# Reshaping a minibinder, swap by swap

The target is a TetR family transcriptional regulator from Pseudomonadaceae.

Target sequence: MSTLSDESRQIVASLAHRVGPNADIATVAQAIASILQDMDAALTPIIGQQGVAALYRRSLHLCASNHPRLVGTYDSVLASLDLTALKSVLVEQSEADALFFGEVMLTTFYELLTTLIGPSLTARLLRGVWEPSLSDTPSQEISP

Starting binder sequence: SSEERRRRAVKALVDWMNVLLRLMRFFREKLADGDITEDEFRELYSEMKAEFREYLRVLRRLNREAYERLKRKFEEVISQ

Modelled complex:
């Protein structure tokens, strides 16, 4: 069991919480965009807007190389790197594929950031990304 | 074309190297704030300096002008 896996699970759990049960594709796309927007807000003061874009590009390239089934989808998001464009791309996917896209992208991003700055700083910088969304859900554990 | 591919590779590398420079400044700020320990800072900062130097070697082969710019930025950051 790795500490990276536990932290990645918190981000995935936050996505699942925002999506809720029986969500339509628009809700899934909005949930993914919302988390990315929150991550952007947390990181822009540190590495700048271009730095966040560079981090997203690197994460998307890793996703595309590791998951060729969705390579066209990742490449479309890479072309514009815009949350509106991301939602437009995702709403053309099945709910399952959009969720898979989001889970892979967010976990890849989190793991990349953790590799760069370590798990302690990563967790502290991104605390606000999932803690407010988890406050409405009683007693779910954060997996060790 | 191979020239366009090279130009894109240089841009991607430079963008990433600029992220590393900002993170090195951030680690210094977090050390000063007491948000990370001296041991954490030394580990993170030394690893990032080593990575940056390796990218400088690569960049020098790909684009001498970009290499000179990033080398100057690096020297400014580490001299603080």
């Amino acid at each position: 069991m790795s500490t990276l896996s536990d932290e990645s699970r918190q981000i995935v759990a936050s996505l699942a919480h925002r999506v809720g049960p029986n969500a339509d594709i628009a809700t899934v796309a909005q949930a993914i965009a919302s988390i990315l927007q929150d991550m952007d807000a947390a990181l822009t003061p540190i590495i700048g807007q271009q730095g966040v874009a560079a981090l997203y590009r690197r994460s998307l390239h890793l996703c595309a190389s590791n998951h060729p089934r969705l390579v066209g989808t990742y490449d479309s998001v890479l072309a514009s790197l815009d949350l509106t464009a991301l939602k437009s791309v995702l709403v053309e996917q099945s709910e399952a594929d959009a969720l898979f896209f989001g889970e892979v992208m967010l976990t890849t991003f989190y793991e990349l950031l953790t590799t760069l700055i370590g798990p302690s700083l990563t967790a502290r910088l991104l605390r606000g990304v999932w803690e407010p969304s988890l406050s409405d859900t009683p007693s779910q554990e954060i997996s060790p | 074309s191979s020239e366009e591919r090279r130009r894109r590779a240089v841009k991607a590398l430079v963008d990433w190297m600029n992220v590393l420079l900002r993170l090195m400044r951030f680690f210094r700020e977090k050390l000063a704030d007491g948000d990370i320990t001296e041991d954490e800072f030394r580990e993170l900062y030394s690893e990032m300096k080593a990575e940056f130097r390796e990218y400088l070697r690569v960049l020098r082969r790909l684009n001498r002008e970009a290499y000179e710019r990033l080398k100057r930025k690096f020297e400014e950051v580490i001299s603080q």

Nothing here is measured: every structure and every effect on binding is a prediction.

## 1. Binder position 30

Which way does binding move with arginine in place of Lys30? Sharply downward, in the prediction, so the starting binder remains the reference, our best design so far.

Lys30, on the binder's first helix, rests against the target's Leu121. With arginine, no reliable binding pose emerges. The charge is unchanged, so side-chain shape may matter here.

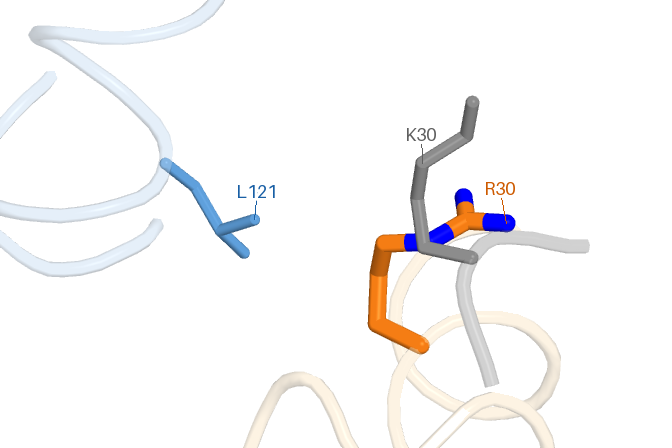
Arginine (orange) replaces Lys30 (gray) beside the target's Leu121 (blue). Here and below, any dashes link polar atoms that lie close in one sampled model; the text follows the consensus of the predictions, so the two can differ.

## 2. Binder positions 22 and 35

Would you agree that tyrosine in place of Arg22 and asparagine in place of Asp35 make a better binder? The prediction disagrees: it is far worse.

Arg22 hydrogen-bonds to the backbone of target Ile47, while the backbone of Asp35, in the binder's loop, bonds to target Arg124. The variant cannot be placed with confidence, and either swap could be responsible.

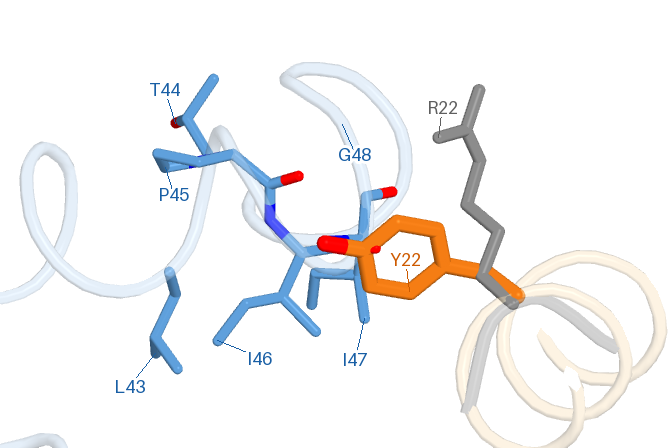
Tyrosine replaces Arg22, overlaid on the earlier pose beside target residues Leu43 through Gly48.

## 3. Binder positions 19 and 26

Does binding survive tryptophan in place of Val19 and tyrosine in place of Phe26 intact? No, it is predicted to weaken greatly.

Val19 lies against target Gly51, and Phe26 against target Ile46 and Leu125. The new pose is uncertain. Glycine lets a helix approach closely, so tryptophan may be too bulky, though the tyrosine could also contribute.

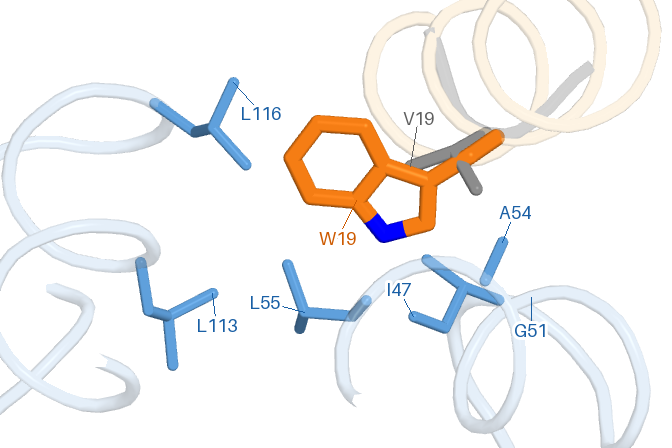
Tryptophan replaces Val19, overlaid on the earlier pose near target Ile47, Gly51 and Leu55.

## 4. Binder positions 16 and 26

Imagine the reference with phenylalanine in place of Trp16 and isoleucine in place of Phe26. How would affinity compare? It is computed to be far lower.

Trp16 spans the target's Leu55, Arg58, Leu112 and Leu116. Both swaps shrink large hydrophobic side chains, plausibly leaving gaps, and no dependable pose remains.

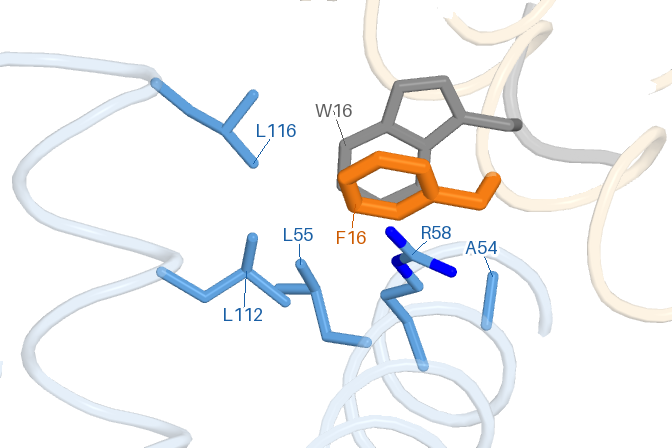
Phenylalanine replaces Trp16 among target Ala54, Leu55, Arg58, Leu112 and Leu116.

## 5. Binder positions 15 and 22

Would alanine in place of Asp15 and lysine in place of Arg22 be expected to raise or lower binding? Raise it, most likely, and this design becomes the reference.

Position 15 only grazes target Ala54, before and after. Lys22 still leans on target Ile47 but lacks arginine's hydrogen bond. These contacts do not explain the gain.

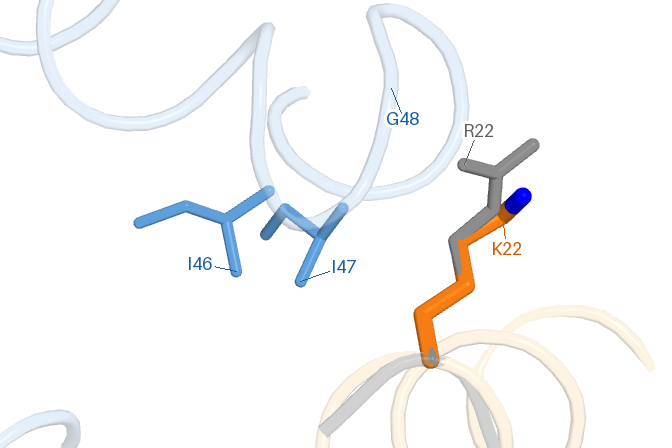
Lysine replaces Arg22 beside target Ile46, Ile47 and Gly48.

## 6. Binder positions 16 and 19

Where does binding go with asparagine in place of Trp16 and tyrosine in place of Val19? Steeply downward, as modelled.

The variant has no trustworthy pose. Small, polar asparagine probably cannot cover the target leucines beneath Trp16, and tyrosine may crowd target Gly51.

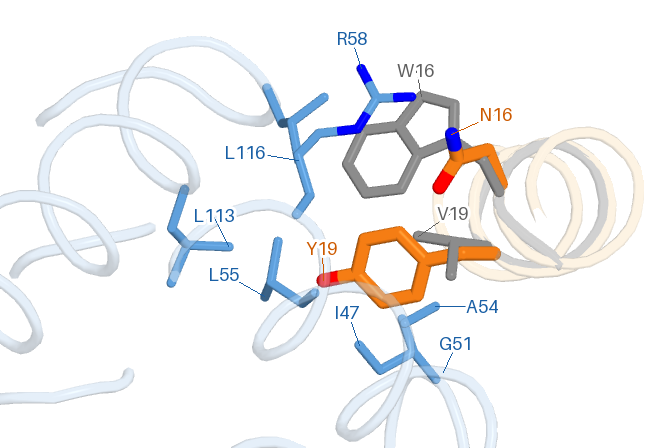
Asparagine replaces Trp16 and tyrosine replaces Val19, overlaid on the earlier pose near target Gly51, Leu55, Arg58 and Leu116.

## 7. Binder positions 26 and 80

Is it fair to claim that tyrosine in place of Phe26 and glutamate in place of Gln80 improve on the reference? No, predicted binding is much worse.

Tyr26 keeps the contacts with target Ile46 and Leu125, and neither residue at the binder's tip engages the target steadily. Binder Leu20 gains contact with target Leu116, while binder Lys30 loses target Leu121. Tyrosine's hydroxyl may suit this oily patch poorly, but its effect is not isolated.

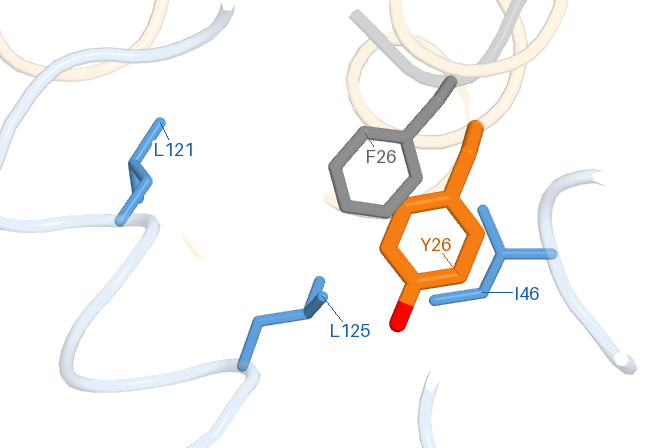
Tyrosine replaces Phe26 near target Ile46, Leu121 and Leu125.

## 8. Binder positions 15 and 20

Does binding hold up with leucine in place of Ala15 and tyrosine in place of Leu20? No, it is expected to weaken.

Both old residues merely brush the target. Leu15 now settles against target Gln50, and Tyr20 against target Leu116. Added contact need not help, and the cause of the decline is unclear.

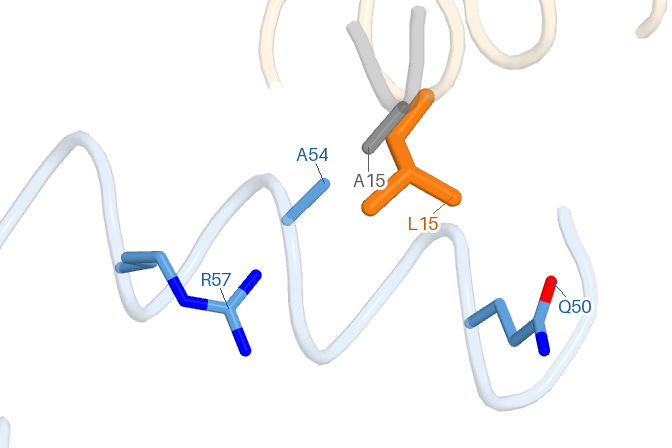
Leucine replaces Ala15 near target Gln50, Ala54 and Arg57.

## 9. Binder positions 30 and 55

Picture the reference with alanine in place of Lys30 and asparagine in place of Tyr55. How would its affinity compare? Far lower, by prediction.

The pose becomes unreliable. Alanine lacks the long stem that lysine lays on target Leu121. Binder Tyr55, on the second helix, only skims target Arg58, though it might also support the binder's fold.

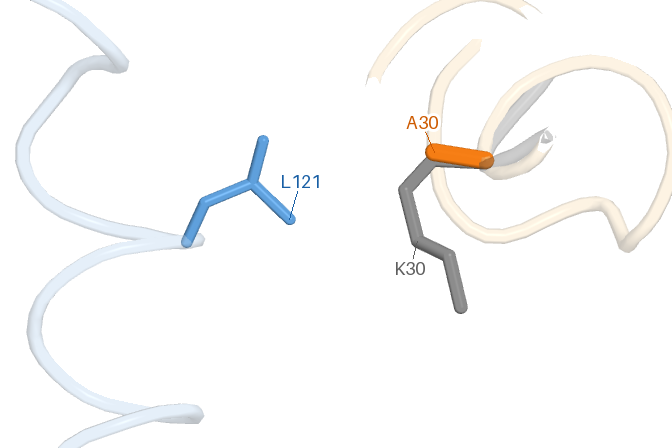
Alanine replaces Lys30, overlaid on the earlier pose beside target Leu121.

## 10. Binder positions 12 and 26

Should glutamate in place of Ala12 and tryptophan in place of Phe26 raise or lower binding? The prediction is a large rise, and both swaps enter the reference.

Ala12 has no lasting contact, whereas Glu12 forms a salt bridge with target Arg57. Trp26 keeps target Ile46 and trades Leu125 for Ile117 and Leu121. Charge pairing and broader hydrophobic cover may both help.

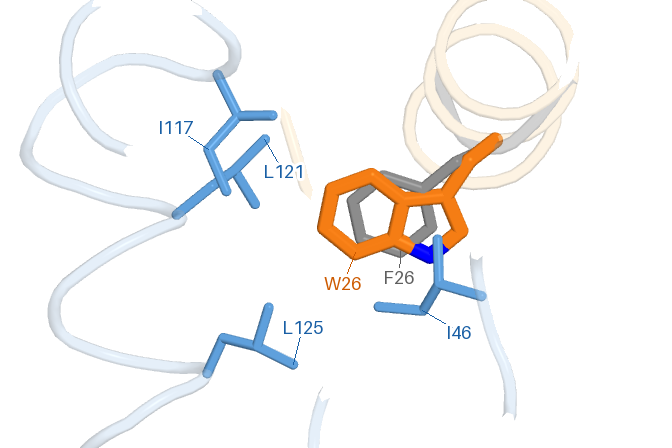
Tryptophan replaces Phe26 among target Ile46, Ile117, Leu121 and Leu125.

## 11. Binder position 26

Which direction does binding take with leucine in place of Trp26? A long way down, in the computed result.

Tryptophan bridges the target's Ile46, Ile117 and Leu121, while leucine yields no convincing pose. This single swap suggests that being hydrophobic is not enough, and that the broad ring matters.

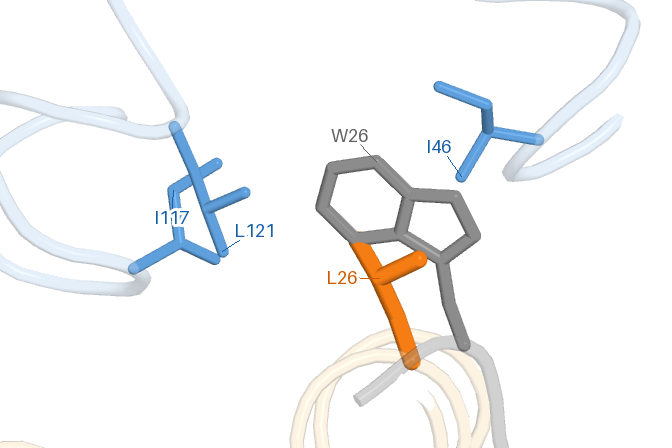
Leucine replaces Trp26 near target Ile46, Ile117 and Leu121.

## 12. Binder position 48

Would you agree that valine in place of Met48 makes a better binder? The prediction rates it about equal, so the reference stays.

Met48 reaches from the second helix to target Leu116, which the shorter valine scarcely meets. That packing apparently contributes little.

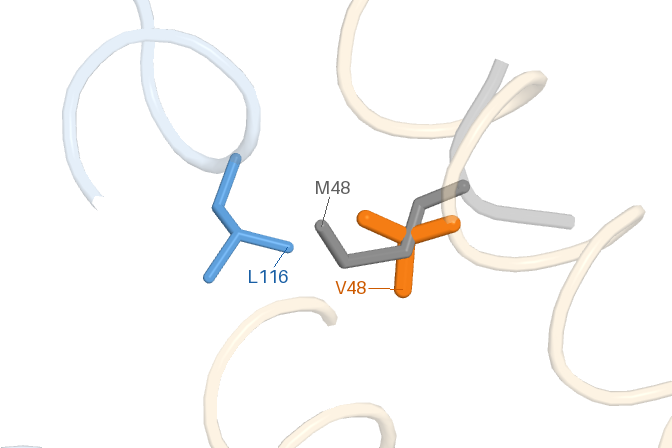
Valine replaces Met48 beside target Leu116.

## 13. Binder position 48 again

Does binding survive arginine in place of Met48? Yes, and it is predicted to improve, making this the reference.

Arg48 keeps the packing against target Leu116 and adds a hydrogen bond to its backbone. That bond plausibly outweighs a lost contact between binder Val19 and target Ile47.

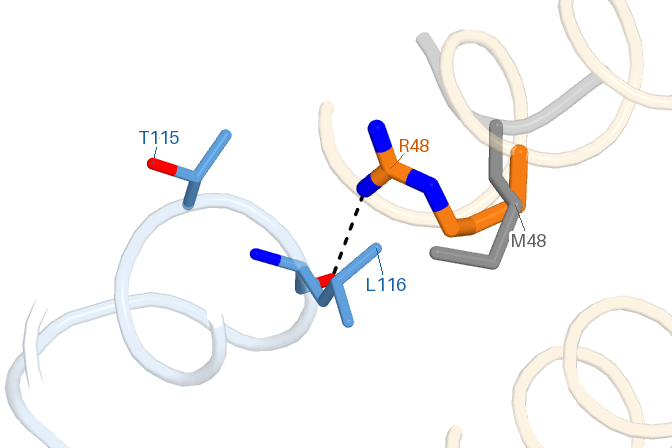
Arginine replaces Met48 beside target Thr115 and Leu116.

## 14. Binder positions 22 and 27

Suppose the reference carries leucine in place of Lys22 and aspartate in place of Phe27. What happens to affinity? It is modelled as far lower.

Lys22 touches target Ile47, and Phe27 covers target Ile117 and Leu121. The variant's placement is uncertain. A negative charge against that hydrophobic pair is probably costly, although leucine may share the blame.

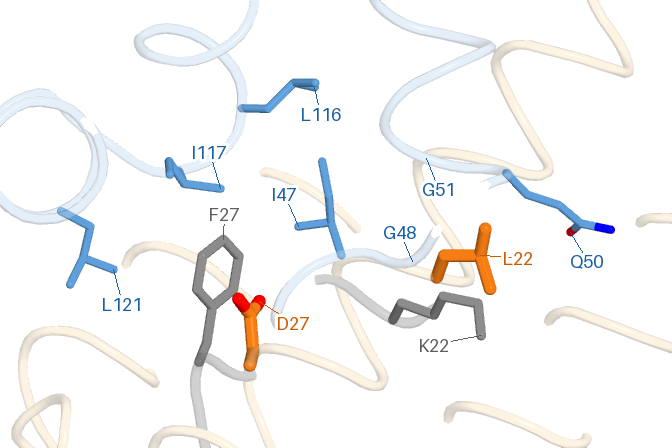
Leucine replaces Lys22 and aspartate replaces Phe27 near target Ile47, Ile117 and Leu121.

## 15. Binder positions 30 and 35

Would isoleucine in place of Lys30 and glutamate in place of Asp35 be expected to raise or lower binding? Neither; it stays about level, and the reference is kept.

Ile30 still meets target Leu121, suggesting that this contact needs no charge. Glu35 retains the backbone hydrogen bond to target Arg124 but loses the salt bridge Asp35 makes in the reference. Binder Phe27 also slips off target Leu121.

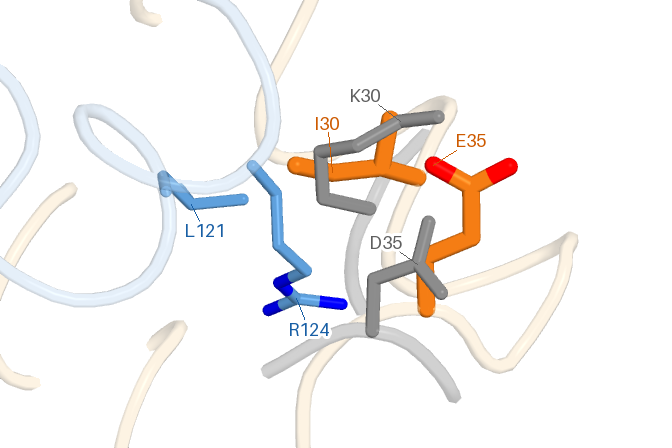
Isoleucine replaces Lys30 and glutamate replaces Asp35 beside target Leu121 and Arg124.

## 16. Binder positions 19 and 30

Which way does binding shift with asparagine in place of Val19 and methionine in place of Lys30? Strongly downward, according to the prediction.

Asn19 stays against target Gly51 and hydrogen-bonds to its backbone, while binder Lys22 gains a bond to the backbone of target Ile47. Met30 hardly reaches target Leu121. Burying a polar amide and loosening that packing may cost more than the new bonds repay.

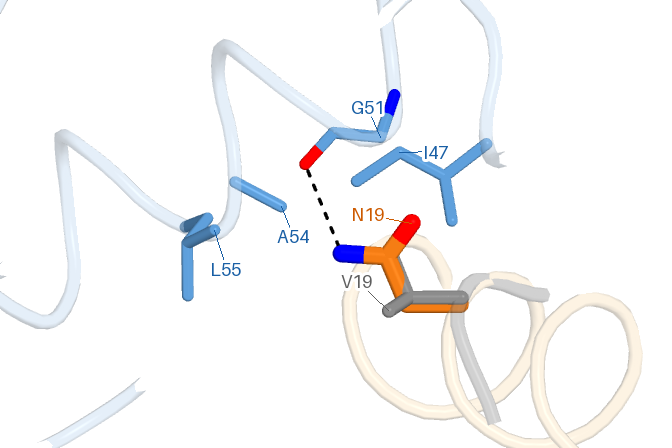
Asparagine replaces Val19 near target Ile47, Gly51, Ala54 and Leu55.

## What this target wants

Design 13 is the best overall, predicted to bind far better than the start. It carries forward Glu12, Ala15, Lys22, Trp26 and Arg48.

Final binder sequence: SSEERRRRAVKELVAWMNVLLKLMRWFREKLADGDITEDEFRELYSERKAEFREYLRVLRRLNREAYERLKRKFEEVISQ

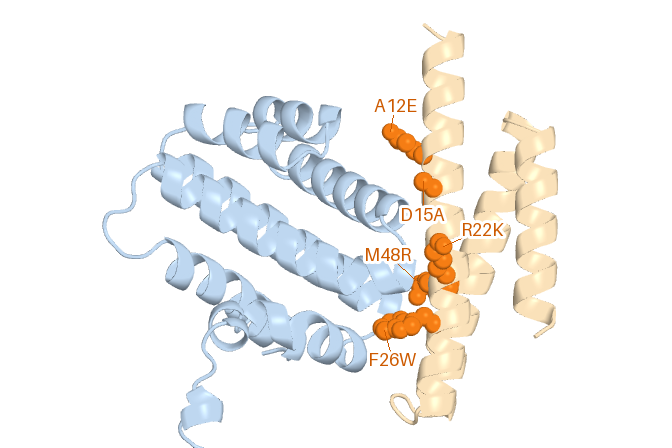
The final complex shows the target in pale blue, the binder in pale orange and the changed side chains as orange spheres.

The predictions favor a hydrophobic face on the binder's first helix: broad tryptophans at 16 and 26, compact Val19 against target Gly51, and Leu23 and Phe27 around target Ile117. Binder Lys22 and Lys30 add packing, supported by Ile36 in the loop and Leu44 on the second helix.

Around that core, they favor polar groups with partners: Glu12 with target Arg57, the backbone at 35 with target Arg124, and Arg48 with the backbone of target Leu116. Among the gains, only that of Arg48 comes from a single swap.

They argue against leucine at 26 and arginine at 30. Paired swaps also caution, less conclusively, against shrinking Trp16, bulky or polar residues at 19, tyrosine or isoleucine at 26, and a negative charge at 27.